Reading a designed interface on a MazG-like protein, one change at a time

The surface that this binder covers is a helical face of the target, where small residues and a few nonpolar ones sit among glutamates, with a loop at one end. The target is a MazG putative catalytic core domain-containing protein, an NTP pyrophosphohydrolase from a Gammaproteobacteria bacterium.

Target sequence: MTFAKEWKTVQAKIHKNAVDRGFWDNERNEGELIALIHSELSEGLEALRKDLDDDKVPEFKGIEAELADAVIRIMDYAEGYNYRVVEAIEAKMAMNKTRERMHGKKF

The binder is a designed miniprotein of 80 residues, which presents two helices and the loop between them.

Starting binder sequence: GPDGNYDLKDPEDRAKVAAILLNAFDSIVEGMARKGLKMQPDSVKKVRKAADMYVEHFLDLDDPEIRAAYDRINAFLDAQ

Predicted starting complex, target first:
């Protein structure tokens, strides 16, 4: 199973859970979904300010947990709107590798 | 920093990043308001917590630009 297929399997499971919990019962809009992703990044910034402590998930740093929450929201959003995020990731990775060889810069 | 590199061990650089993120919330809610779009109650709670966190831990409400952005965000959230 390719990376893209595994990513989409996880993405579909994440979205099904959100749907089952009622989050998609009403019409959604993309401004709201973007704001929710930003809210997880704000919690990530706070986790960095607190520095190295995550009392709720001791296996992970606070920033790691909040980045995971952001990725989960991105996957739910992408499934709900049929956005091809993992394909775009792979295309951008290939493009950025070419630029590094030609321009000496990363990303 | 001015070259786009932030040292997040530096409280001043954390504040600059937080200001950027607060302004992003301001832009998002302004766009939603102009289009008549609504936000679910759970989303309101998450965004309000984030805005409060920025002004509590990173930013200074004595700055009139920060206060104005924060007040606009809360006015939108209160109207939902």
């Amino acid at each position: 199973m390719t990376f893209a297929k595994e990513w989409k399997t996880v993405q579909a499971k994440i979205h099904k859970n959100a749907v089952d919990r009622g989050f998609w019962d009403n019409e959604r809009n993309e401004g709201e979904l973007i704001a929710l992703i930003h809210s997880e990044l704000s919690e990530g910034l706070e986790a960095l300010r607190k520095d190295l402590d995550d009392d709720k998930v001791p296996e992970f740093k606070g920033i790691e947990a909040e980045l995971a929450d952001a990725v989960i929201r991105i996957m739910d959003y992408a499934e709900g709107y049929n956005y091809r995020v993992v394909e775009a990731i792979e295309a951008k990775m290939a493009m950025n590798k070419t630029r590094e060889r030609m321009h000496g810069k990363k990303f | 920093g001015p070259d786009g590199n932030y040292d997040l061990k530096d409280p001043e650089d954390r504040a600059k990043v937080a200001a950027i993120l607060l302004n992003a919330f301001d832009s998002i809610v302004e766009g939603m308001a102009r289009k008549g779009l609504k936000m679910q109650p759970d989303s309101v709670k998450k965004v309000r917590k984030a805005a409060d966190m920025y002004v509590e831990h990173f930013l200074d409400l004595d700055d009139p630009e920060i206060r104005a952005a924060y007040d606009r965000i809360n006015a939108f959230l209160d109207a939902q």

Every structure and outcome below is computed; none has been measured in an experiment.

On the target, the loop supplies Phe23, Arg28 and Asn29. The helical part begins with Gly31, Glu32, Ile34, Ala35 and Leu36, continues through His38, Ser39, Ser42 and Glu43, and ends with Leu45, Glu46, Leu48 and Arg49. Arg73 lies nearby on another helix. In the starting model, the binder's first helix places Val17 against the target's Leu45, and Ile28 against Gly31, Ile34 and Ala35. Its loop reaches Phe23, Asn29 and Glu32, and its second helix runs from Phe23 to Arg49.

Each trial is compared with the parent sequence, the best design so far. A change is carried forward only if it is predicted to do better.

1. What follows from Gln40His/Phe58Tyr, one change in the binder's loop and one on its second helix? A predicted loss, so the parent sequence stays. In the parent, Gln40 hydrogen-bonds through its side chain to the backbone of the target's Phe23 and through its own backbone to Glu32, while Phe58 lies against Leu45, Glu46 and Arg49. The new side chains have no placement firm enough to read. Tyrosine adds a polar group beside nonpolar Leu45, which may cost something, but the two changes cannot be separated.

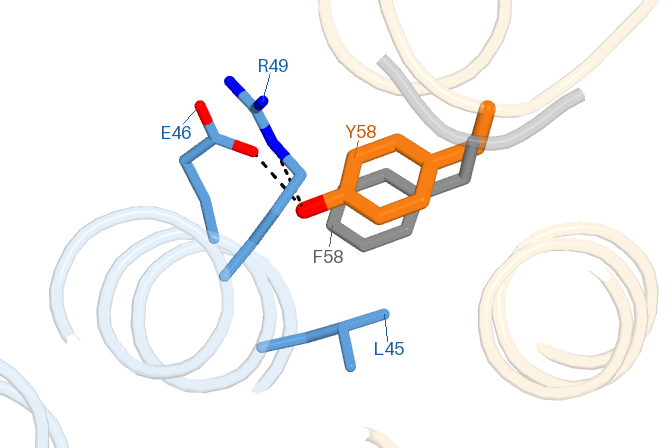
Close-up of Phe58Tyr, with the old side chain gray, the new one orange and the target's Leu45, Glu46 and Arg49 blue. These views use one predicted model apiece and draw its polar contacts as dashes; the description keeps to bonds found in a majority of the models.

2. Can the first helix take Ala24Phe/Ile28Met? The answer is again a predicted loss, and neither change is kept. Ala24 only grazes the target's His38, whereas Ile28 is in fuller contact with Gly31, Ile34 and Ala35. The variant's own contacts are too uncertain to describe. Phenylalanine is far bulkier than alanine, so crowding near His38 is a plausible reason, though Ile28Met may contribute.

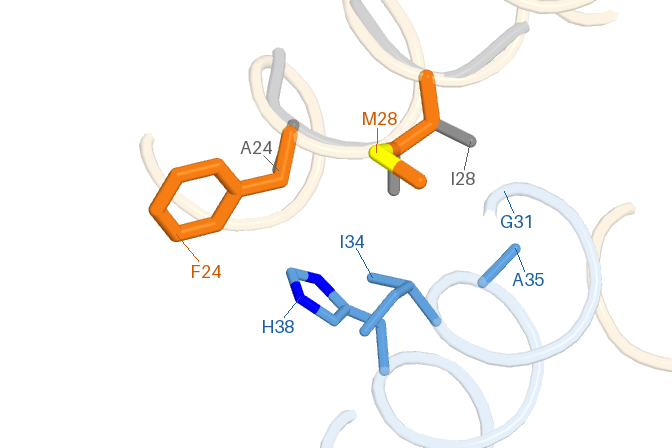
Close-up of Ile28Met and Ala24Phe, with the target's Gly31, Ile34, Ala35 and His38.

3. What if two methionines become positively charged, as Met39Arg/Met53Lys? This brings a large predicted loss, and the parent sequence is unchanged. Met39, in the loop, touches the target's Glu32; Met53, on the second helix, touches Ser42, Glu43 and Glu46. With glutamates at both sites, positive charge looks inviting, yet the prediction goes strongly the other way. No reliable new contacts are available to say why, and the pair leaves the blame undivided.

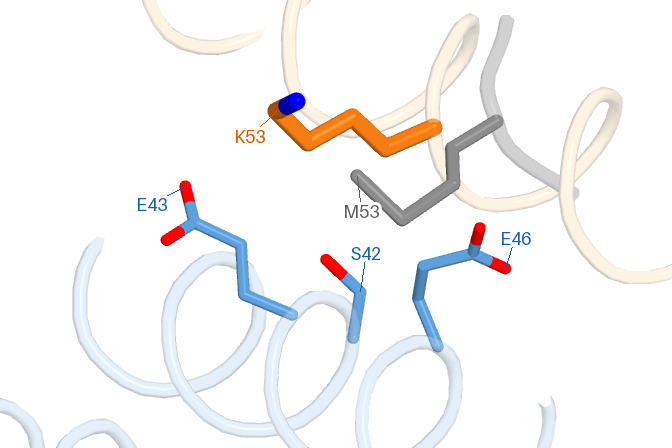
Close-up of Met53Lys, the variant laid onto the earlier design's pose, with the target's Ser42, Glu43 and Glu46.

4. Does Ala50Ser, on the second helix, matter? There is no predicted change to speak of, and the parent sequence keeps its alanine. Alanine and serine both rest against the target's Ser39. Elsewhere, the binder's Arg14 picks up a salt bridge with the target's Asp53, without a visible benefit. The likeliest reading is that serine is small enough to fit where alanine did.

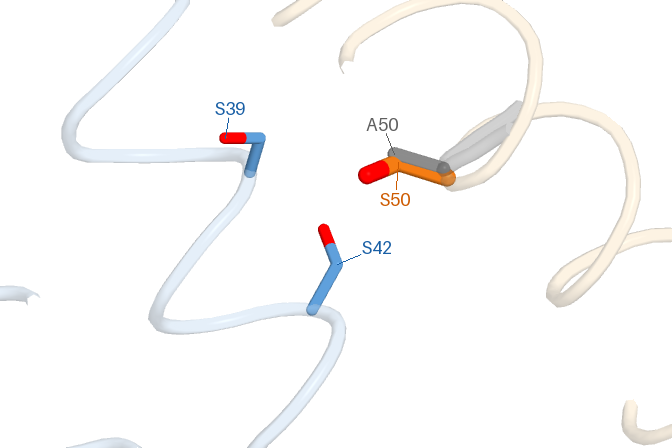
Close-up of Ala50Ser, with the target's Ser39 and Ser42.

5. How does the design respond to Phe25Gln/Leu37Ala, the first on helix 1 and the second in the loop? With a predicted gain, so both changes enter the parent sequence. Phe25 touches the target's Ala35, His38 and Ser39; Gln25 keeps only His38. Residue 37 stays against Asn29 in either form. The binder's Leu21 gains contact with His38, including a hydrogen bond from its backbone, and Met32 gains Asn29, while Lys38 loses its backbone hydrogen bond to Asn29. A polar side chain may suit the neighborhood of His38 and Ser39 better than an aromatic ring, but this trial alone cannot divide the credit.

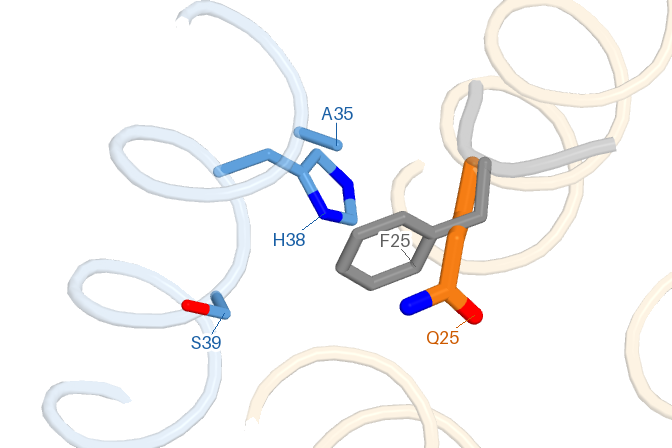
Close-up of Phe25Gln, with the target's Ala35, His38 and Ser39.

6. Would a large aromatic residue do more in the loop, as Ala37Tyr? It earns no predicted change, and Ala37 remains. Tyrosine, like alanine, lies against the target's Asn29. Two neighboring contacts disappear, Ile28 with Gly31 and Met32 with Asn29. The extra size perhaps gains nothing because it only meets a residue that was already covered.

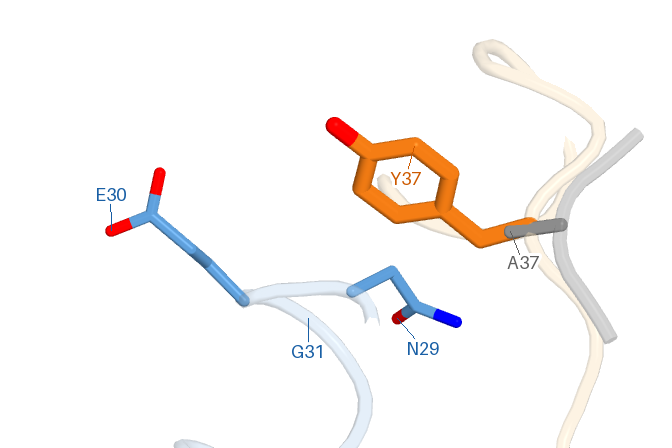
Close-up of Ala37Tyr, with the target's Asn29, Glu30 and Gly31.

7. What becomes of the loop with Met39Lys/Gln40Asp? A large predicted loss, and the parent sequence stands. Before the changes, Met39 touches the target's Glu32, and Gln40 holds the backbone of Phe23 with its side chain and Glu32 with its backbone. Afterward, the positions of both new residues are too doubtful to interpret. Aspartate puts a negative charge near Glu32, a likely source of repulsion. Lysine's opposite charge evidently doesn't rescue the pair.

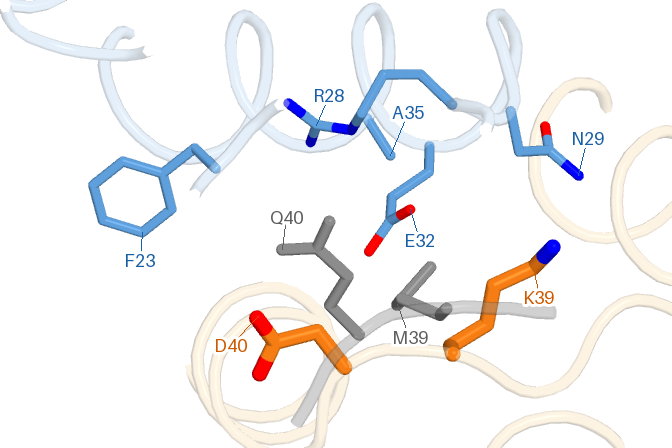
Close-up of Gln40Asp and Met39Lys, with the target's Phe23, Arg28, Asn29, Glu32 and Ala35.

8. And if the loop gets its original leucine back, as Ala37Leu? The design shows no predicted change, and alanine is retained. Leu37 still sits against the target's Asn29, and Lys38 regains its backbone hydrogen bond there. In exchange, Ile28 loses Gly31, Met32 loses Asn29 and Tyr54 loses His38. This trial helps with an earlier one: since alanine and leucine score alike beside Gln25, most of the gain from Phe25Gln/Leu37Ala probably belongs to Phe25Gln.

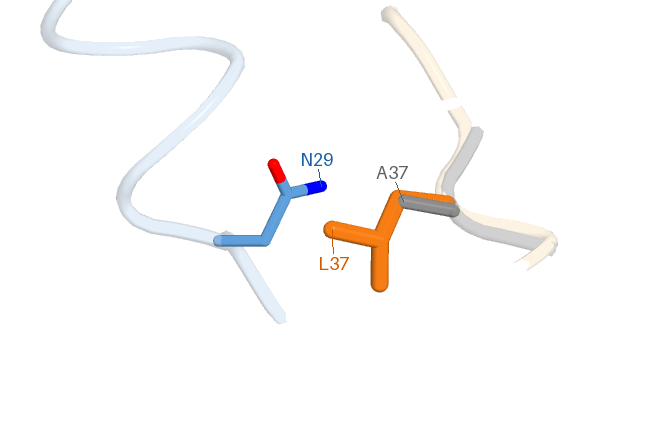
Close-up of Ala37Leu, with the target's Asn29.

9. Can the first helix do without a positive charge at its start, as Arg14Gln? In this parent sequence the result is a predicted loss, so Arg14 stays. Arginine and glutamine both lie against the target's Arg49. The binder's Leu8 gains Leu48 and Tyr54 gains a hydrogen bond to His38, while Ile28 loses its contact with His38. Gains outnumber losses here, so the contacts do not explain the result.

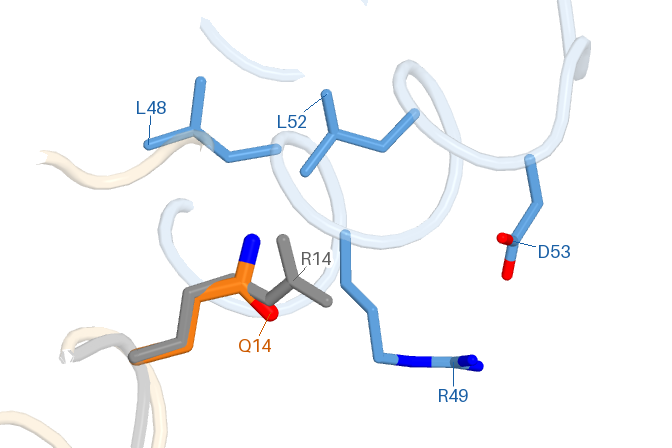
Close-up of Arg14Gln, with the target's Leu48, Arg49, Leu52 and Asp53.

10. Is His57Asn, near the end of the second helix, any different from the parent? Not by prediction: there is no change worth the name, and His57 is kept. Histidine touches the target's Glu46 and Arg49 and hydrogen-bonds to Arg49. Asparagine touches the same two residues but hydrogen-bonds to Glu46 instead. One polar partner seems to stand in for the other.

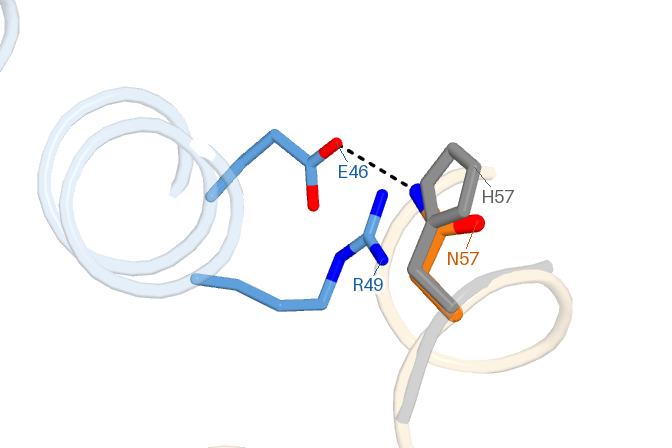
Close-up of His57Asn, with the target's Glu46 and Arg49.

11. Suppose the charge at position 14 is kept but its carrier is changed, as Arg14Lys. The outcome is a large predicted loss, and the parent sequence holds on to arginine. Arg14 rests against the target's Arg49, while Lys14 has only a faint contact with Leu52. Further contacts go as well: Val17 with Leu45, Asp42 with Phe23, and Phe58 with Glu46. Equal charge evidently does not make the two residues interchangeable, and the scattered losses suggest a looser fit overall.

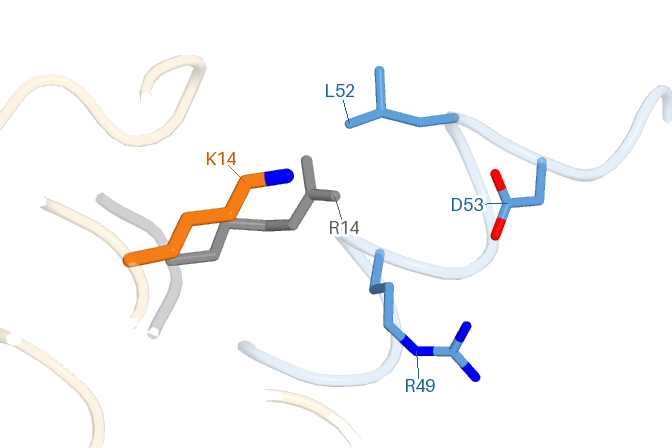
Close-up of Arg14Lys, with the target's Arg49, Leu52 and Asp53.

12. What does Tyr54Leu do in the middle of the second helix? It gives a predicted gain and joins the parent sequence. Tyr54 touches the target's His38 and Ser42; Leu54 keeps only Ser42. Meanwhile Gln25 now touches Ala35 and hydrogen-bonds through its side chain to that residue's backbone, and Leu8 reaches Leu45. A salt bridge between Lys49 and Glu43 is lost. The smaller leucine may leave room for Gln25 to engage better, though that is an inference.

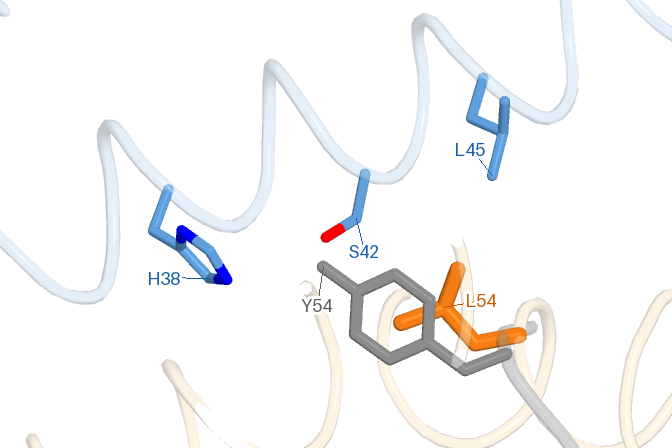
Close-up of Tyr54Leu, with the target's His38, Ser42 and Leu45.

13. How much does the long side chain at position 53 contribute, judging by Met53Ala? The prediction registers no change, and methionine stays. Met53 touches the target's Glu43 and Glu46, and Ala53 only Glu46. At the same time the binder's Lys49 takes up Glu43, with both contact and a salt bridge. That opposite-charge pairing may offset the lost methionine contact.

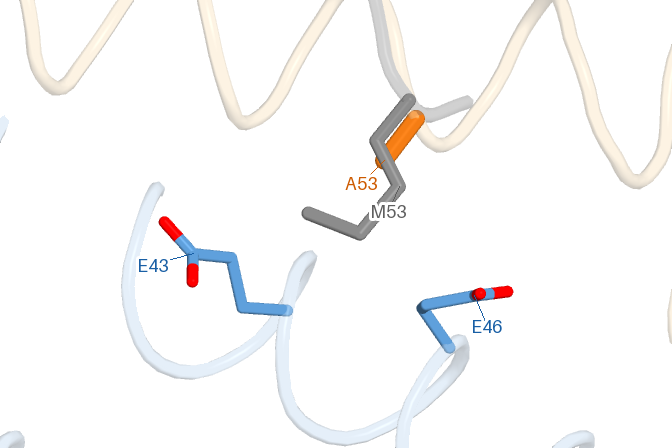
Close-up of Met53Ala, with the target's Glu43 and Glu46.

14. Is there room for a slightly larger residue at position 50, as Ala50Thr? Apparently so, with no predicted change, and the parent sequence retains alanine. Threonine stays against the target's Ser39, as alanine does. Met53 gains Ser42 while Leu8 loses Leu45. The spot seems to accept a modest increase in size without rewarding it.

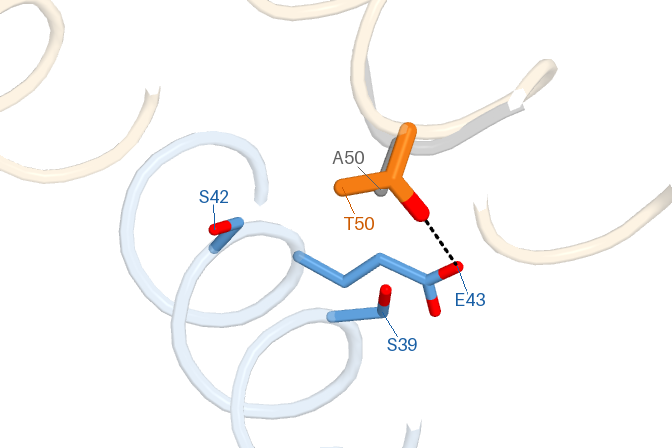
Close-up of Ala50Thr, with the target's Ser39, Ser42 and Glu43.

15. What comes of Arg14Gln/Ala24Gly, both on the first helix? A predicted gain, and both changes are carried forward. Arg14 now has only slight contact with the target's Leu45, Arg49 and Leu52, and Gln14 has slight contact with the first two. Residue 24 grazes His38 as either alanine or glycine. Met53 gains Ser42. These small differences hardly account for the gain. Arg14Gln alone gave a loss in the parent with Tyr54, so either the new partner or the altered background may matter.

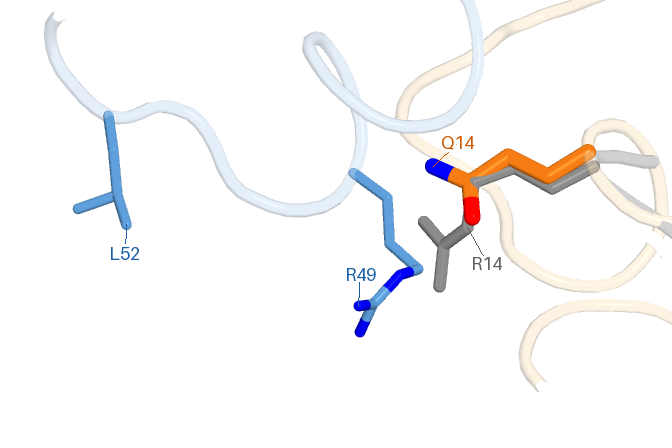
Close-up of Arg14Gln, with the target's Arg49 and Leu52.

16. Does a negative charge facing the target's arginine help, as Gln14Glu/Ala37Gly? No change is predicted for the pair, and the parent sequence stays as it is. Glu14 forms a salt bridge with Arg49, which Gln14 only brushes. In the loop, Gly37 nearly lets go of Asn29. His57 trades its contact with Arg49 for a backbone hydrogen bond to it. A favorable charge pairing may be balanced by weaker contact elsewhere, but the two changes are not tested apart.

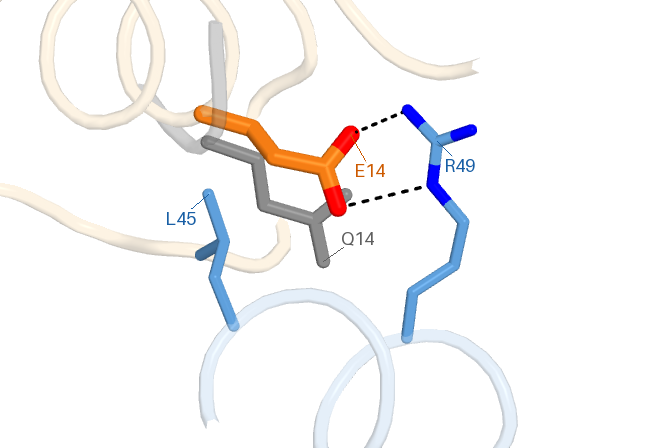
Close-up of Gln14Glu, with the target's Leu45 and Arg49.

17. What happens with Leu54Ile/Phe58Asn on the second helix? The design takes a predicted loss, and neither change is adopted. Ile54 still touches the target's Ser42, as Leu54 does. Phe58 covers Leu45, Glu46 and Arg49, whereas Asn58 keeps only Glu46, through a hydrogen bond. Gln14 gains Arg49, and Lys46 gains Ser39 and Glu40, but Met53 loses Ser42. Giving up a large nonpolar ring beside Leu45 is the likelier cost, though Leu54Ile cannot be cleared.

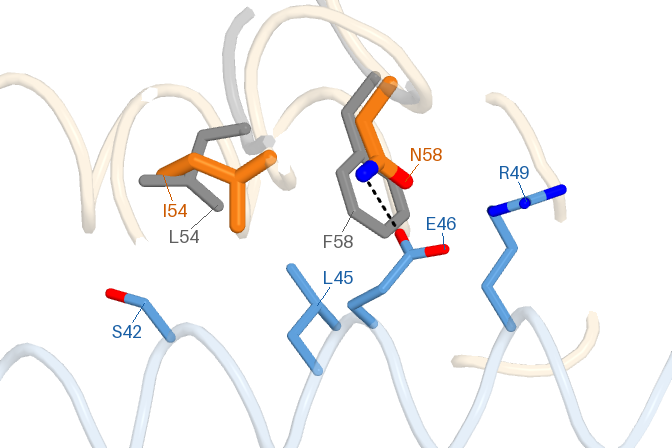
Close-up of Phe58Asn and Leu54Ile, with the target's Ser42, Leu45, Glu46 and Arg49.

The best design is therefore the parent sequence left after the last trial. It carries Arg14Gln, Ala24Gly, Phe25Gln, Leu37Ala and Tyr54Leu, and is a large predicted gain over the start.

Final binder sequence: GPDGNYDLKDPEDQAKVAAILLNGQDSIVEGMARKGAKMQPDSVKKVRKAADMLVEHFLDLDDPEIRAAYDRINAFLDAQ

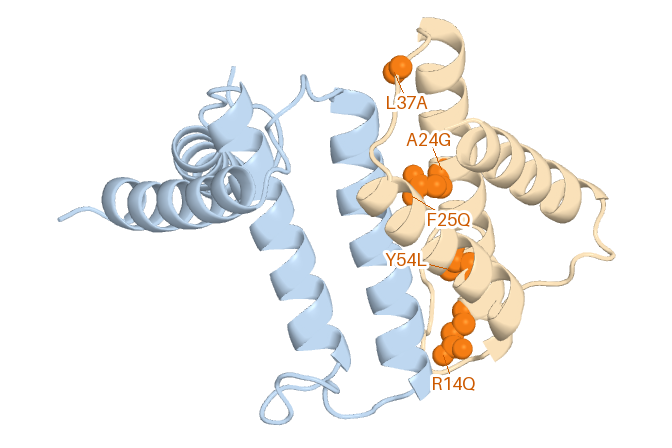
The whole final complex, with the target pale blue, the binder pale orange and the side chains that differ from the start shown as orange spheres.

What does this target want from a binder? The predictions favor nonpolar side chains where the target offers its own. In the final model, the binder's Leu8, Val17, Leu21 and Phe58 gather around Leu45, and Ile28 covers Ile34 and Ala35. Both replacements of Phe58 come with losses, each alongside another change, so keeping the phenylalanine is the safer choice.

Position 25 favors a polar side chain that can reach a backbone. In the final model, Gln25 hydrogen-bonds to the backbone of the target's Ala35 and to Ser39, and touches His38. Position 54 favors leucine over tyrosine. In the loop, Gln40 holds Phe23 and Glu32, and both trials that replace it lose, though never alone. Ser43 also hydrogen-bonds to Glu32, but it is never varied.

Other positions are forgiving. Position 37 accepts alanine, leucine or tyrosine; position 50 accepts alanine, serine or threonine; position 53 accepts methionine or alanine; position 57 accepts histidine or asparagine. Position 14 depends on its surroundings: glutamine loses in one background and gains in another with Ala24Gly, while lysine does badly.

The predictions advise against placing lysine or arginine at position 39 merely because Glu32 is near, and against lysine at position 53 despite its glutamates. Those trials combine changes, so the warning is a strong suspicion rather than a rule. Bulk at position 24 is similarly suspect. The broader lesson is that an attractive charge pairing on paper does not ensure a predicted gain; the side chain must also fit its surroundings.